# Antibody recognition of a bacterial thioredoxin-like domain

The target is a bacterial protein containing a thioredoxin-like fold, and the binder is an antibody Fv with chains VH and VL.

Target: MRHKLEIYVADDCPTCTETVNLANIIVNRYANLDVDLINLNNPDTICPDNVFAVPTFIYNERIIFLGNPSLQELDAYFWETGDP

Starting design: VH: DVQLKQSGPGLVQPSQSLSITCTVSGFSLTSYNVHWVRQSPGKGLEWLGVIFSKGKIRYNAAFISRLTISKDNSKSQVFFKMNSLQANDTGIYYCGRDTSRVFIAYWGQGTSVTVSS VL: DIQMTQTTSSLSASLGDRVTISCRASQDIYISVNWYQQKPDGTVKLLIYYTTNLESGVPSRFSGSGSGTDYSLTISNLEQEDIATYFCQQNQNFQFTFGGGTKLEIK

Modelled complex:
């Protein structure tokens, strides 16, 4: 079973360049994770009610990071538990 | 003190199975992950797989068809079994504990394995 | 798979020397490099994680650096106990791979 990670970004977001790099790291590092990078400036995008800022990381419909996590924070969340 | 102590046979005949037990102390298998790595003359160091604290297992894709990793948390033991050994499986086999940062901080002493005809 | 290359398989140096061991990845690994020391008796220990972080109990004469595809381990004041083989290892993806090793000898 693959788990869904949604990463919300926007065009006028100074830290979102780092967020794009993190998304690439995550997709290569945690193989059972479906990573979706969602730009709120895309007119086809519906912003979830619980997303008030960017970047926001949502794992299986729950916010897990507000702002960019460090690589160590990502590993602590996804690696240590073996979370499917 | 964190220790990983390995046992198992050193000499294996071709096509037979290799079994190694890694007995750990100084930490709980319910809190840390254990990796297996081998070192061979032809391929150097190779990661073989990991068993996670919660019991999920990940294998190197090249070995998944013949490798089984399991554990007994109450006995502090991790078990490694690899089937259908051939001469190029000769090498030193290690178990090791990772930290929360996806690297192997503590290594066992190694088990030297020779596959002879 | 990501290949890790240590082009120098053997290196000789004098006590007190500064020694640098290089490691190159076949693609960007985003600083996800660990360094290991294997003593002649087969004992292995972690030296450096995430390119620059010194593992607890490792002497401060060891340091790591690099970015992108190019990484290195430096020993700033070589001691007799540093006779060993040194391996880089990438943990960027789940198919962890190691460099071929660099054997360090004291002349």
């Amino acid at each position: 079973m693959r788990h869904k990670l949604e990463i919300y970004v926007a065009d006028d977001c100074p830290t979102c360049t780092e967020t794009v790099n993190l998304a690439n790291i995550i997709v290569n590092r945690y193989a059972n994770l479906d990573v979706d990078l969602i730009n709120l400036n895309n007119p086809d995008t519906i912003c979830p009610d619980n997303v008030f800022a960017v970047p926001t990381f949502i794992y299986n419909e729950r916010i897990i990071f507000l702002g960019n996590p460090s690589l160590q924070e990502l590993d602590a969340y996804f690696w240590e538990t073996g979370d499917p | 003190d964190v220790q990983l102590k390995q046992s198992g046979p050193g000499l294996v005949q071709p096509s037979q199975s290799l079994s190694i037990t890694c007995t750990v102390s100084g930490f709980s298998l319910t809190s840390y992950n254990v990796h297996w790595v081998r070192q061979s003359p032809g391929k150097g160091l190779e990661w073989l797989g990991v068993i996670f604290s919660k019991g999920k297992i990940r294998y190197n894709a090249a070995f998944i068809s013949r490798l089984t990793i399991s554990k007994d948390n109450s006995k502090s033991q991790v078990f490694f079994k690899m089937n259908s050994l051939q001469a190029n499986d000769t090498g030193i086999y290690y178990c090791g504990r990772d930290t929360s940062r996806v690297f192997i901080a503590y290594w066992g002493q190694g088990t030297s394995v020779t596959v002879s005809s | 798979d990501i290949q890790m290359t240590q082009t120098t398989s053997s290196l000789s140096a004098s006590l007190g020397d500064r020694v640098t061991i290089s490691c190159r990845a076949s693609q960007d690994i985003y600083i996800s490099v660990n360094w290991y020391q294997q003593k002649p008796d087969g004992t292995v220990k972690l030296l450096i994680y995430y390119t620059t972080n010194l593992e607890s109990g490792v002497p401060s004469r060891f340091s790591g650096s690099g970015s992108g595809t190019d990484y290195s381990l430096t020993i700033s004041n070589l001691e007799q106990e540093d006779i060993a083989t040194y391996f880089c290892q990438q943990n960027q993806n789940f198919q962890f791979t190691f460099g071929g090793g660099t054997k360090l000898e004291i002349k």

The site spans target residues 24 to 31, mostly helical, a helix bearing L71, Q72, D75, W79 and E80, and the tail ending at P84. Numbering is sequential along each chain. Antibody residues are marked VH or VL; unmarked residues belong to the target. All structures and binding changes here are computed, not observed.

## 1. VL 91 and 93

In CDR-L3, N to T at position 91 and N to Y at position 93 signal a possible affinity gain. VL T91 preserves a backbone hydrogen bond to R29, the larger VL Y93 rests against N28, and VL Q92 gains a bond to R29. Both mutations enter the working design, the best variant so far.

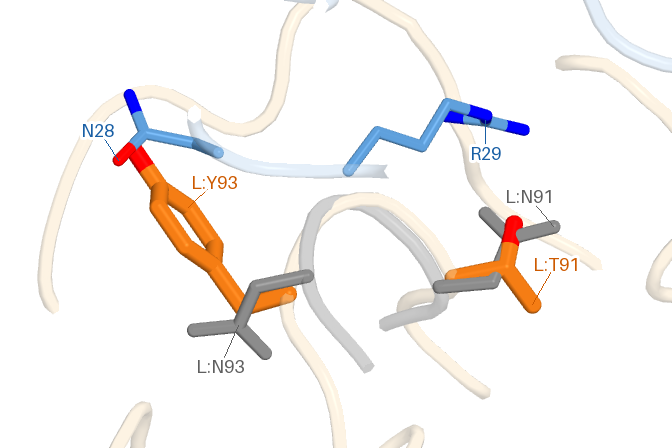
VL N91T and N93Y beside N28 and R29, with old side chains gray, new ones orange and target residues blue. Only one of the repeated predictions is pictured each time, with dashes for its possible hydrogen bonds; a bond that most other predictions lack is treated as absent in the text.

## 2. VH 58 and 102, VL 96

With VH R to H at position 58, VH V to D at 102 and VL F to P at 96, estimated affinity is far below the working design's. No reliable pose emerges. VH V102 and VL F96 both lay against W79, so losing their nonpolar cover is a plausible cause.

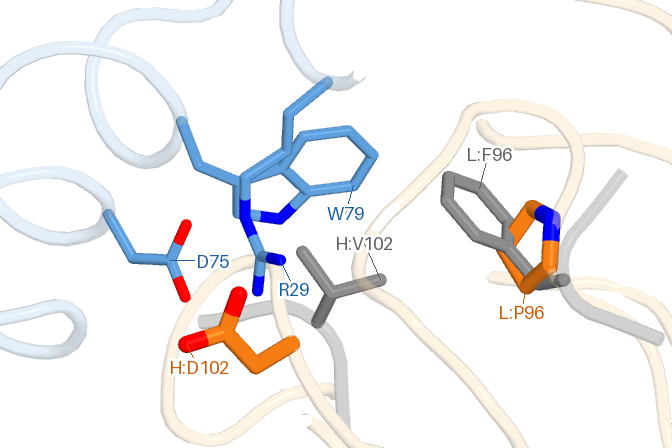
VH V102D and VL F96P, overlaid on the earlier pose near R29, D75 and W79.

## 3. VH 52 and 58

In CDR-H2, F to N at position 52 and R to W at 58 leave predicted binding severely impaired. The pose is uncertain, but a small amide probably cannot replace the VH F52 ring against W79 and G82.

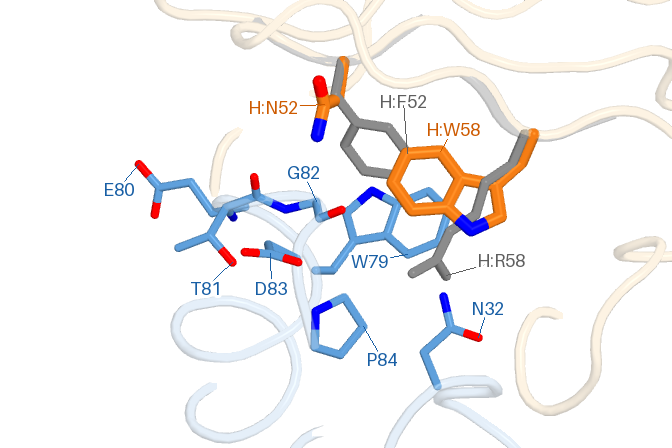
VH F52N and R58W, overlaid on the earlier pose near W79 and G82.

## 4. VH 100, VL 30 and 91

VH S to L at position 100, VL Y to H at 30 and VL T to Y at 91 probably leave affinity about unchanged. VH L100 loosens contact with E80, VL H30 trades I25 for N28 and R29, and VL Y91 hydrogen-bonds to R29 and D75. Gains and losses may cancel, and none of the mutations is kept.

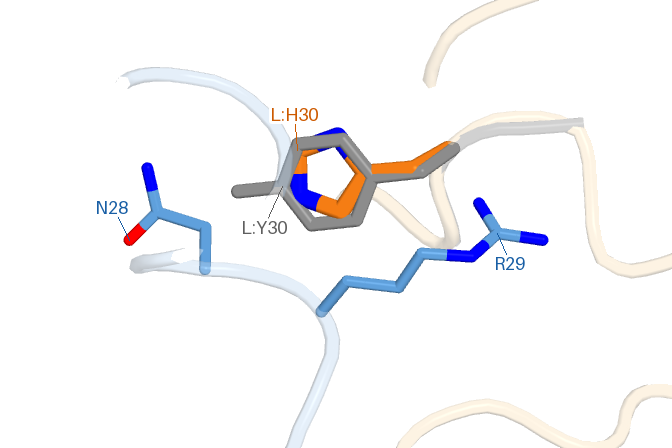
VL Y30H near N28 and R29, with the old binder overlaid on the new pose.

## 5. VH 52

VH F to W at position 52 gives an estimated affinity above the working design's. The indole still covers W79 and G82, reaches P84, and hydrogen-bonds to the W79 backbone, which a phenyl ring cannot do. The mutation is kept.

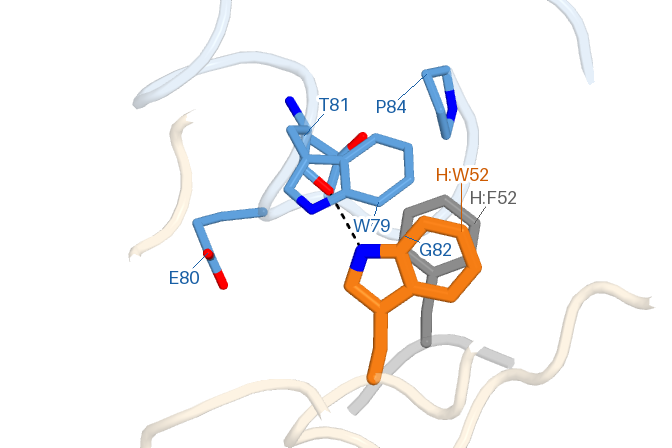
VH F52W beside W79, G82 and P84.

## 6. VH 56, VL 49 and 94

After VH K to V at position 56, VL Y to H at 49 and VL F to L at 94, modelled binding is much weaker, with no dependable pose. Valine cannot reproduce the salt bridge from VH K56 to D83, and leucine offers less surface than VL F94 did to Y30, W79 and P84. Either loss could matter.

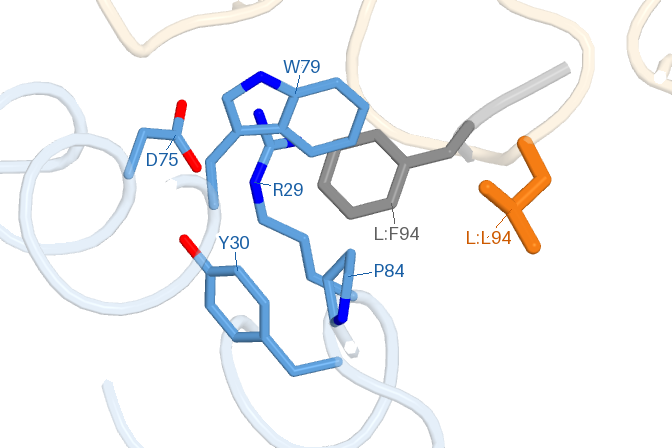
VL F94L, overlaid on the earlier pose near Y30, W79 and P84.

## 7. VL 30

In CDR-L1, Y to W at position 30 signals a possible affinity loss. The bulkier ring settles against N28 instead of I25, apparently a poor exchange of a hydrophobic partner for a polar one. Histidine shifted similarly in variant 4, where other mutations may have compensated.

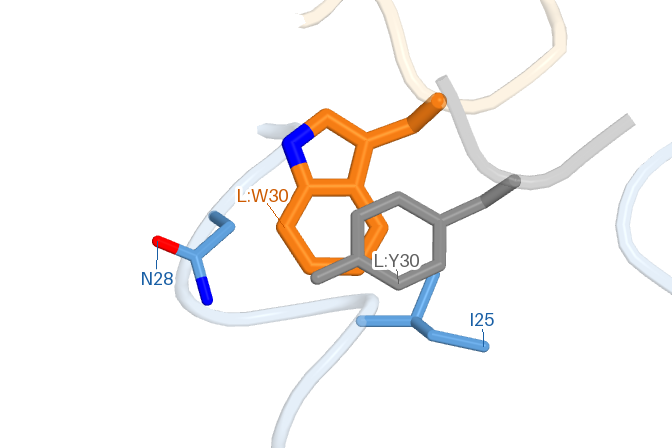
VL Y30W beside I25 and N28.

## 8. VH 100 and 102, VL 93

With VH S to G at position 100, VH V to R at 102 and VL Y to G at 93, estimated affinity exceeds the working design's. VH R102 stretches across R29, D75 and W79 and bonds to the R29 backbone, perhaps outweighing the repulsion between the arginines. VH G100 gives up a bond to E80, while VL 93 only grazes N28 before and after. All three are carried forward, their separate effects unknown.

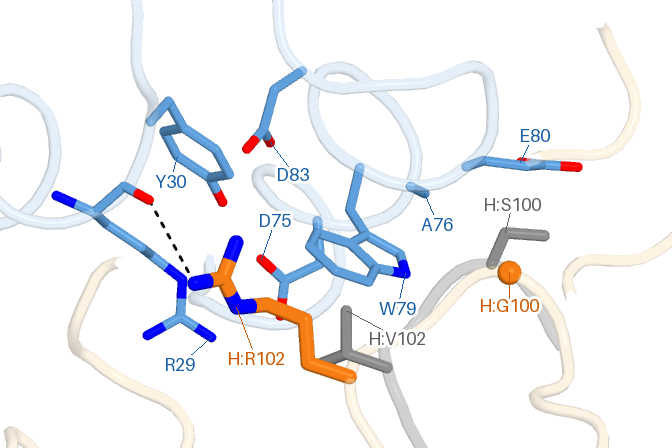
VH V102R and S100G near R29, D75, W79 and E80.

## 9. VL 92 and 93

VL Q to L at position 92 and VL G to Y at 93 greatly impair predicted binding, and the complex cannot be placed reliably. Tyrosine was tolerated at 93 earlier, so suspicion falls on leucine, which lacks the amide VL Q92 offered to R29 and the I25 backbone.

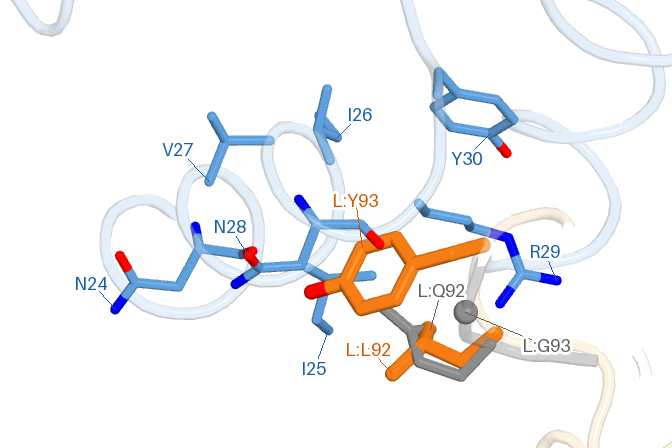
VL Q92L and G93Y, overlaid on the earlier pose near I25, N28 and R29.

## 10. VH 56 and 102, VL 93

VH K to R at position 56, VH R to K at 102 and VL G to N at 93 point to a possible affinity loss. VH R56 forms a salt bridge with D83, and VL N93 makes no lasting contact. VH K102 remains near the positive R29 but loses the backbone bond and the packing on R29 and D75, suggesting that charge alone cannot replace arginine's broad guanidinium group.

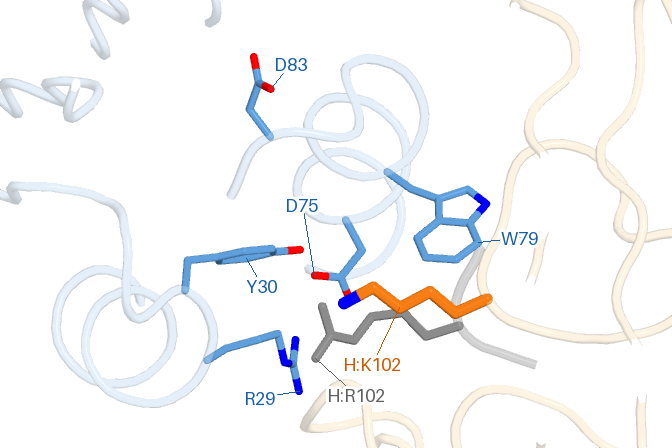
VH R102K near R29, D75 and W79.

## 11. VH 52, VL 92

For VH W to F at position 52 with VL Q to L at 92, estimated affinity falls far below the working design's. VH F52 loses the W79 backbone bond and contact with D83, while VL L92 loses the bonds to I25 and R29. Both mutations remove polar anchors, and a new salt bridge from VH R102 to D75 apparently cannot compensate.

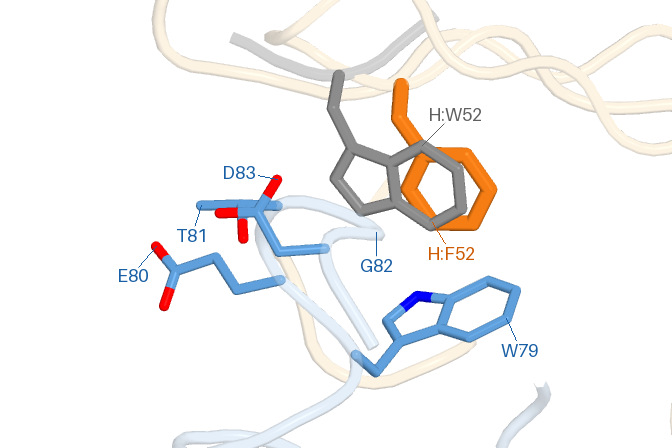
VH W52F beside W79, T81, G82 and D83.

## 12. VH 98, VL 96

VH D to S at position 98 and VL F to D at 96 leave computed binding badly impaired, without a trustworthy pose. VH D98 hydrogen-bonded to W79 and VL F96 lay against it. Serine may be too short, and aspartate is poorly suited to covering an indole.

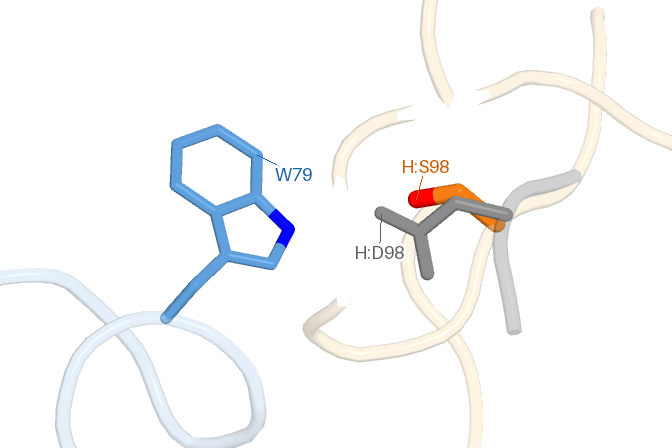
VH D98S, overlaid on the earlier pose near W79.

## 13. VH 52 and 100, VL 91

VH W to F at position 52, VH G to N at 100 and VL T to N at 91 signal a possible large affinity loss. VH N100 bonds to E80 and VL N91 to R29, but W79 loses its hydrogen bonds from VH 52, 98 and 101. Bonds to W79 seem the more valuable.

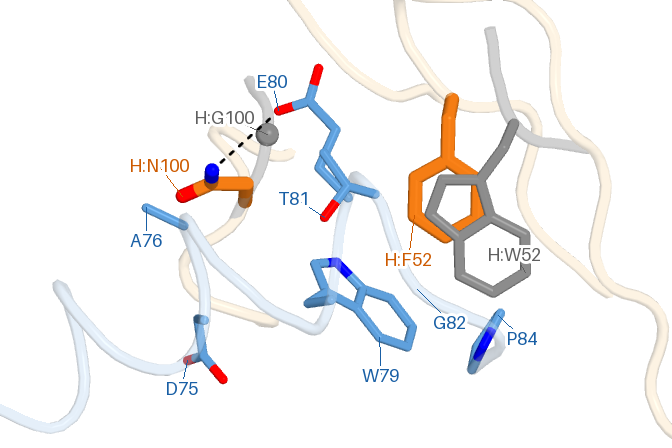
VH W52F and G100N near W79, E80 and G82.

## 14. VH 33, VL 50 and 93

With VH N to L at position 33, VL Y to E at 50 and VL G to R at 93, estimated affinity is lower than the working design's. VH L33 trades an E80 backbone bond for packing on W79, and VL R93 meets N28. VL E50 loses the tyrosine's hold on Q72 and D75, possibly because D75 repels it.

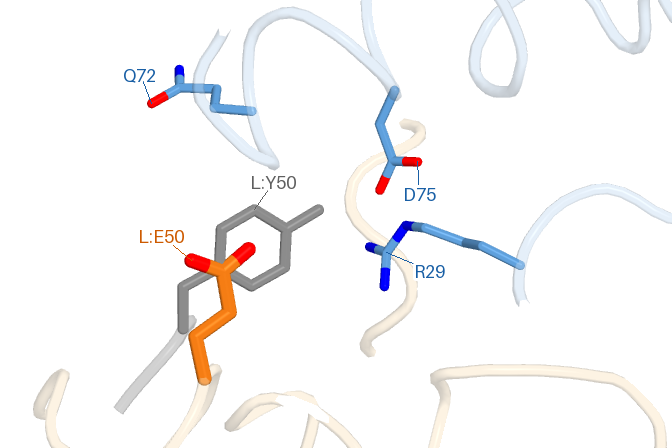
VL Y50E near R29, Q72 and D75.

## 15. VH 33, 52 and 56

In VH, N to H at position 33, W to F at 52 and K to R at 56 improve predicted binding. VH H33 lies against W79 and E80 and bonds to the backbone of both. It thus supplies the W79 bond that VH F52 cannot, which may explain why phenylalanine fares better here than in variants 11 and 13. VH R56 rests on P84, and VH R102 gains a salt bridge to D75. All three mutations are kept.

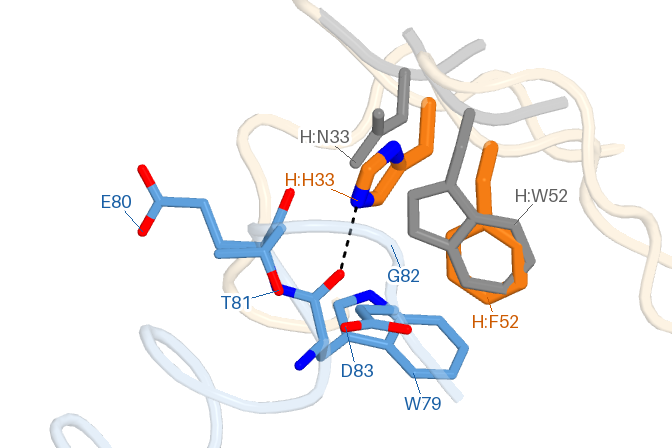
VH W52F and N33H beside W79, E80 and G82.

## 16. VH 58 and 98, VL 50

VH R to W at position 58, VH D to M at 98 and VL Y to N at 50 point to a possible steep affinity loss. VH W58 and VH M98 both touch W79 but forfeit hydrogen bonds, to the R29 backbone and W79 respectively. VL N50 lets go of L71, Q72 and D75. Added nonpolar bulk seems a poor substitute for these contacts.

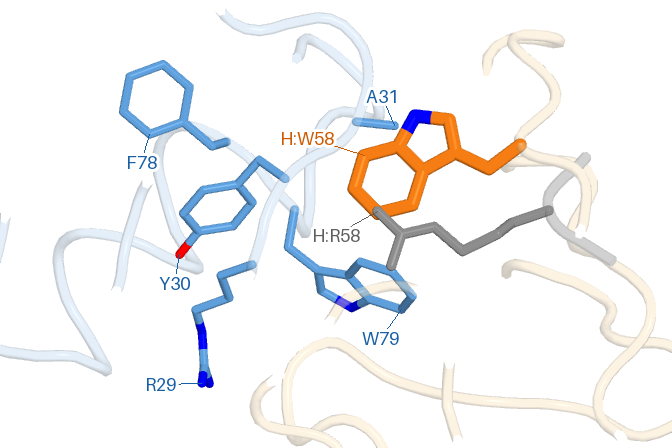
VH R58W near R29, Y30, A31 and W79.

## 17. VL 92

VL Q to L at position 92, alone, gives an estimated affinity below the working design's. Leucine still touches I25 and bonds to R29 through its own backbone, but the bond to the I25 backbone disappears. This supports a role for the glutamine amide, in line with variants 9 and 11.

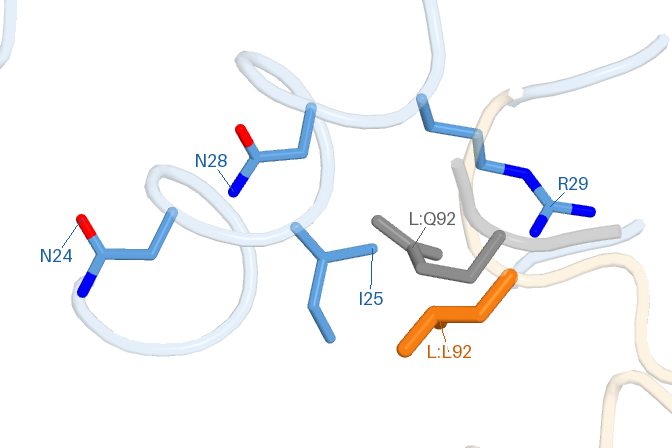
VL Q92L beside I25, N28 and R29.

## What the target asks of a binder

Variant 15 is the best overall, predicted to bind far better than the starting design, with moderate confidence in its interface. Relative to the start it carries VH H33, R56, G100 and R102, and VL T91 and G93.

Final design: VH: DVQLKQSGPGLVQPSQSLSITCTVSGFSLTSYHVHWVRQSPGKGLEWLGVIFSKGRIRYNAAFISRLTISKDNSKSQVFFKMNSLQANDTGIYYCGRDTGRRFIAYWGQGTSVTVSS VL: DIQMTQTTSSLSASLGDRVTISCRASQDIYISVNWYQQKPDGTVKLLIYYTTNLESGVPSRFSGSGSGTDYSLTISNLEQEDIATYFCQQTQGFQFTFGGGTKLEIK

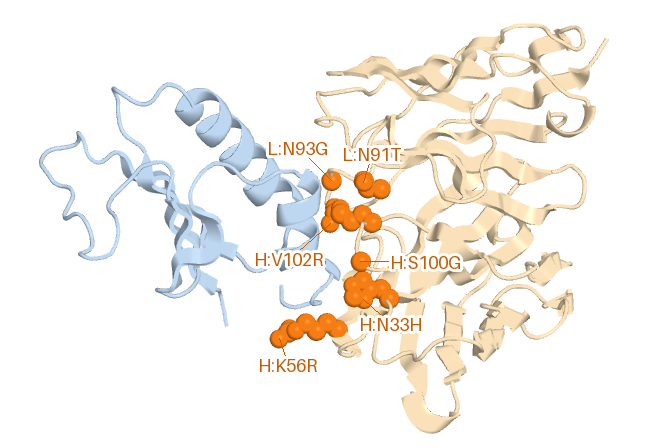
The final complex, with the target pale blue, the binder pale orange and side chains differing from the start as orange spheres.

The predictions favor enclosing W79 with aromatic rings at VH 52 and VL 96, with VH D98 hydrogen-bonded to it. They also favor a donor to its backbone, either VH W52 or VH H33 paired with VH F52. Arginine suits VH 102, where it spans R29, D75 and W79, and VH 58, where it links R29 and W79.

Along the flanks, the predictions favor VL Y50 against L71, Q72 and D75, VL Y30 against I25, VL F94 over residues 28 to 31, and the amide of VL Q92 at I25 and R29. VL 93 appears more permissive.

Tryptophan at VL 30 and leucine at VL 92 each lower predicted affinity on their own. Combined mutations suggest, less firmly, avoiding acidic residues at VH 102, VL 50 and VL 96, and any exchange that strips W79 of its aromatic cover or hydrogen bonds.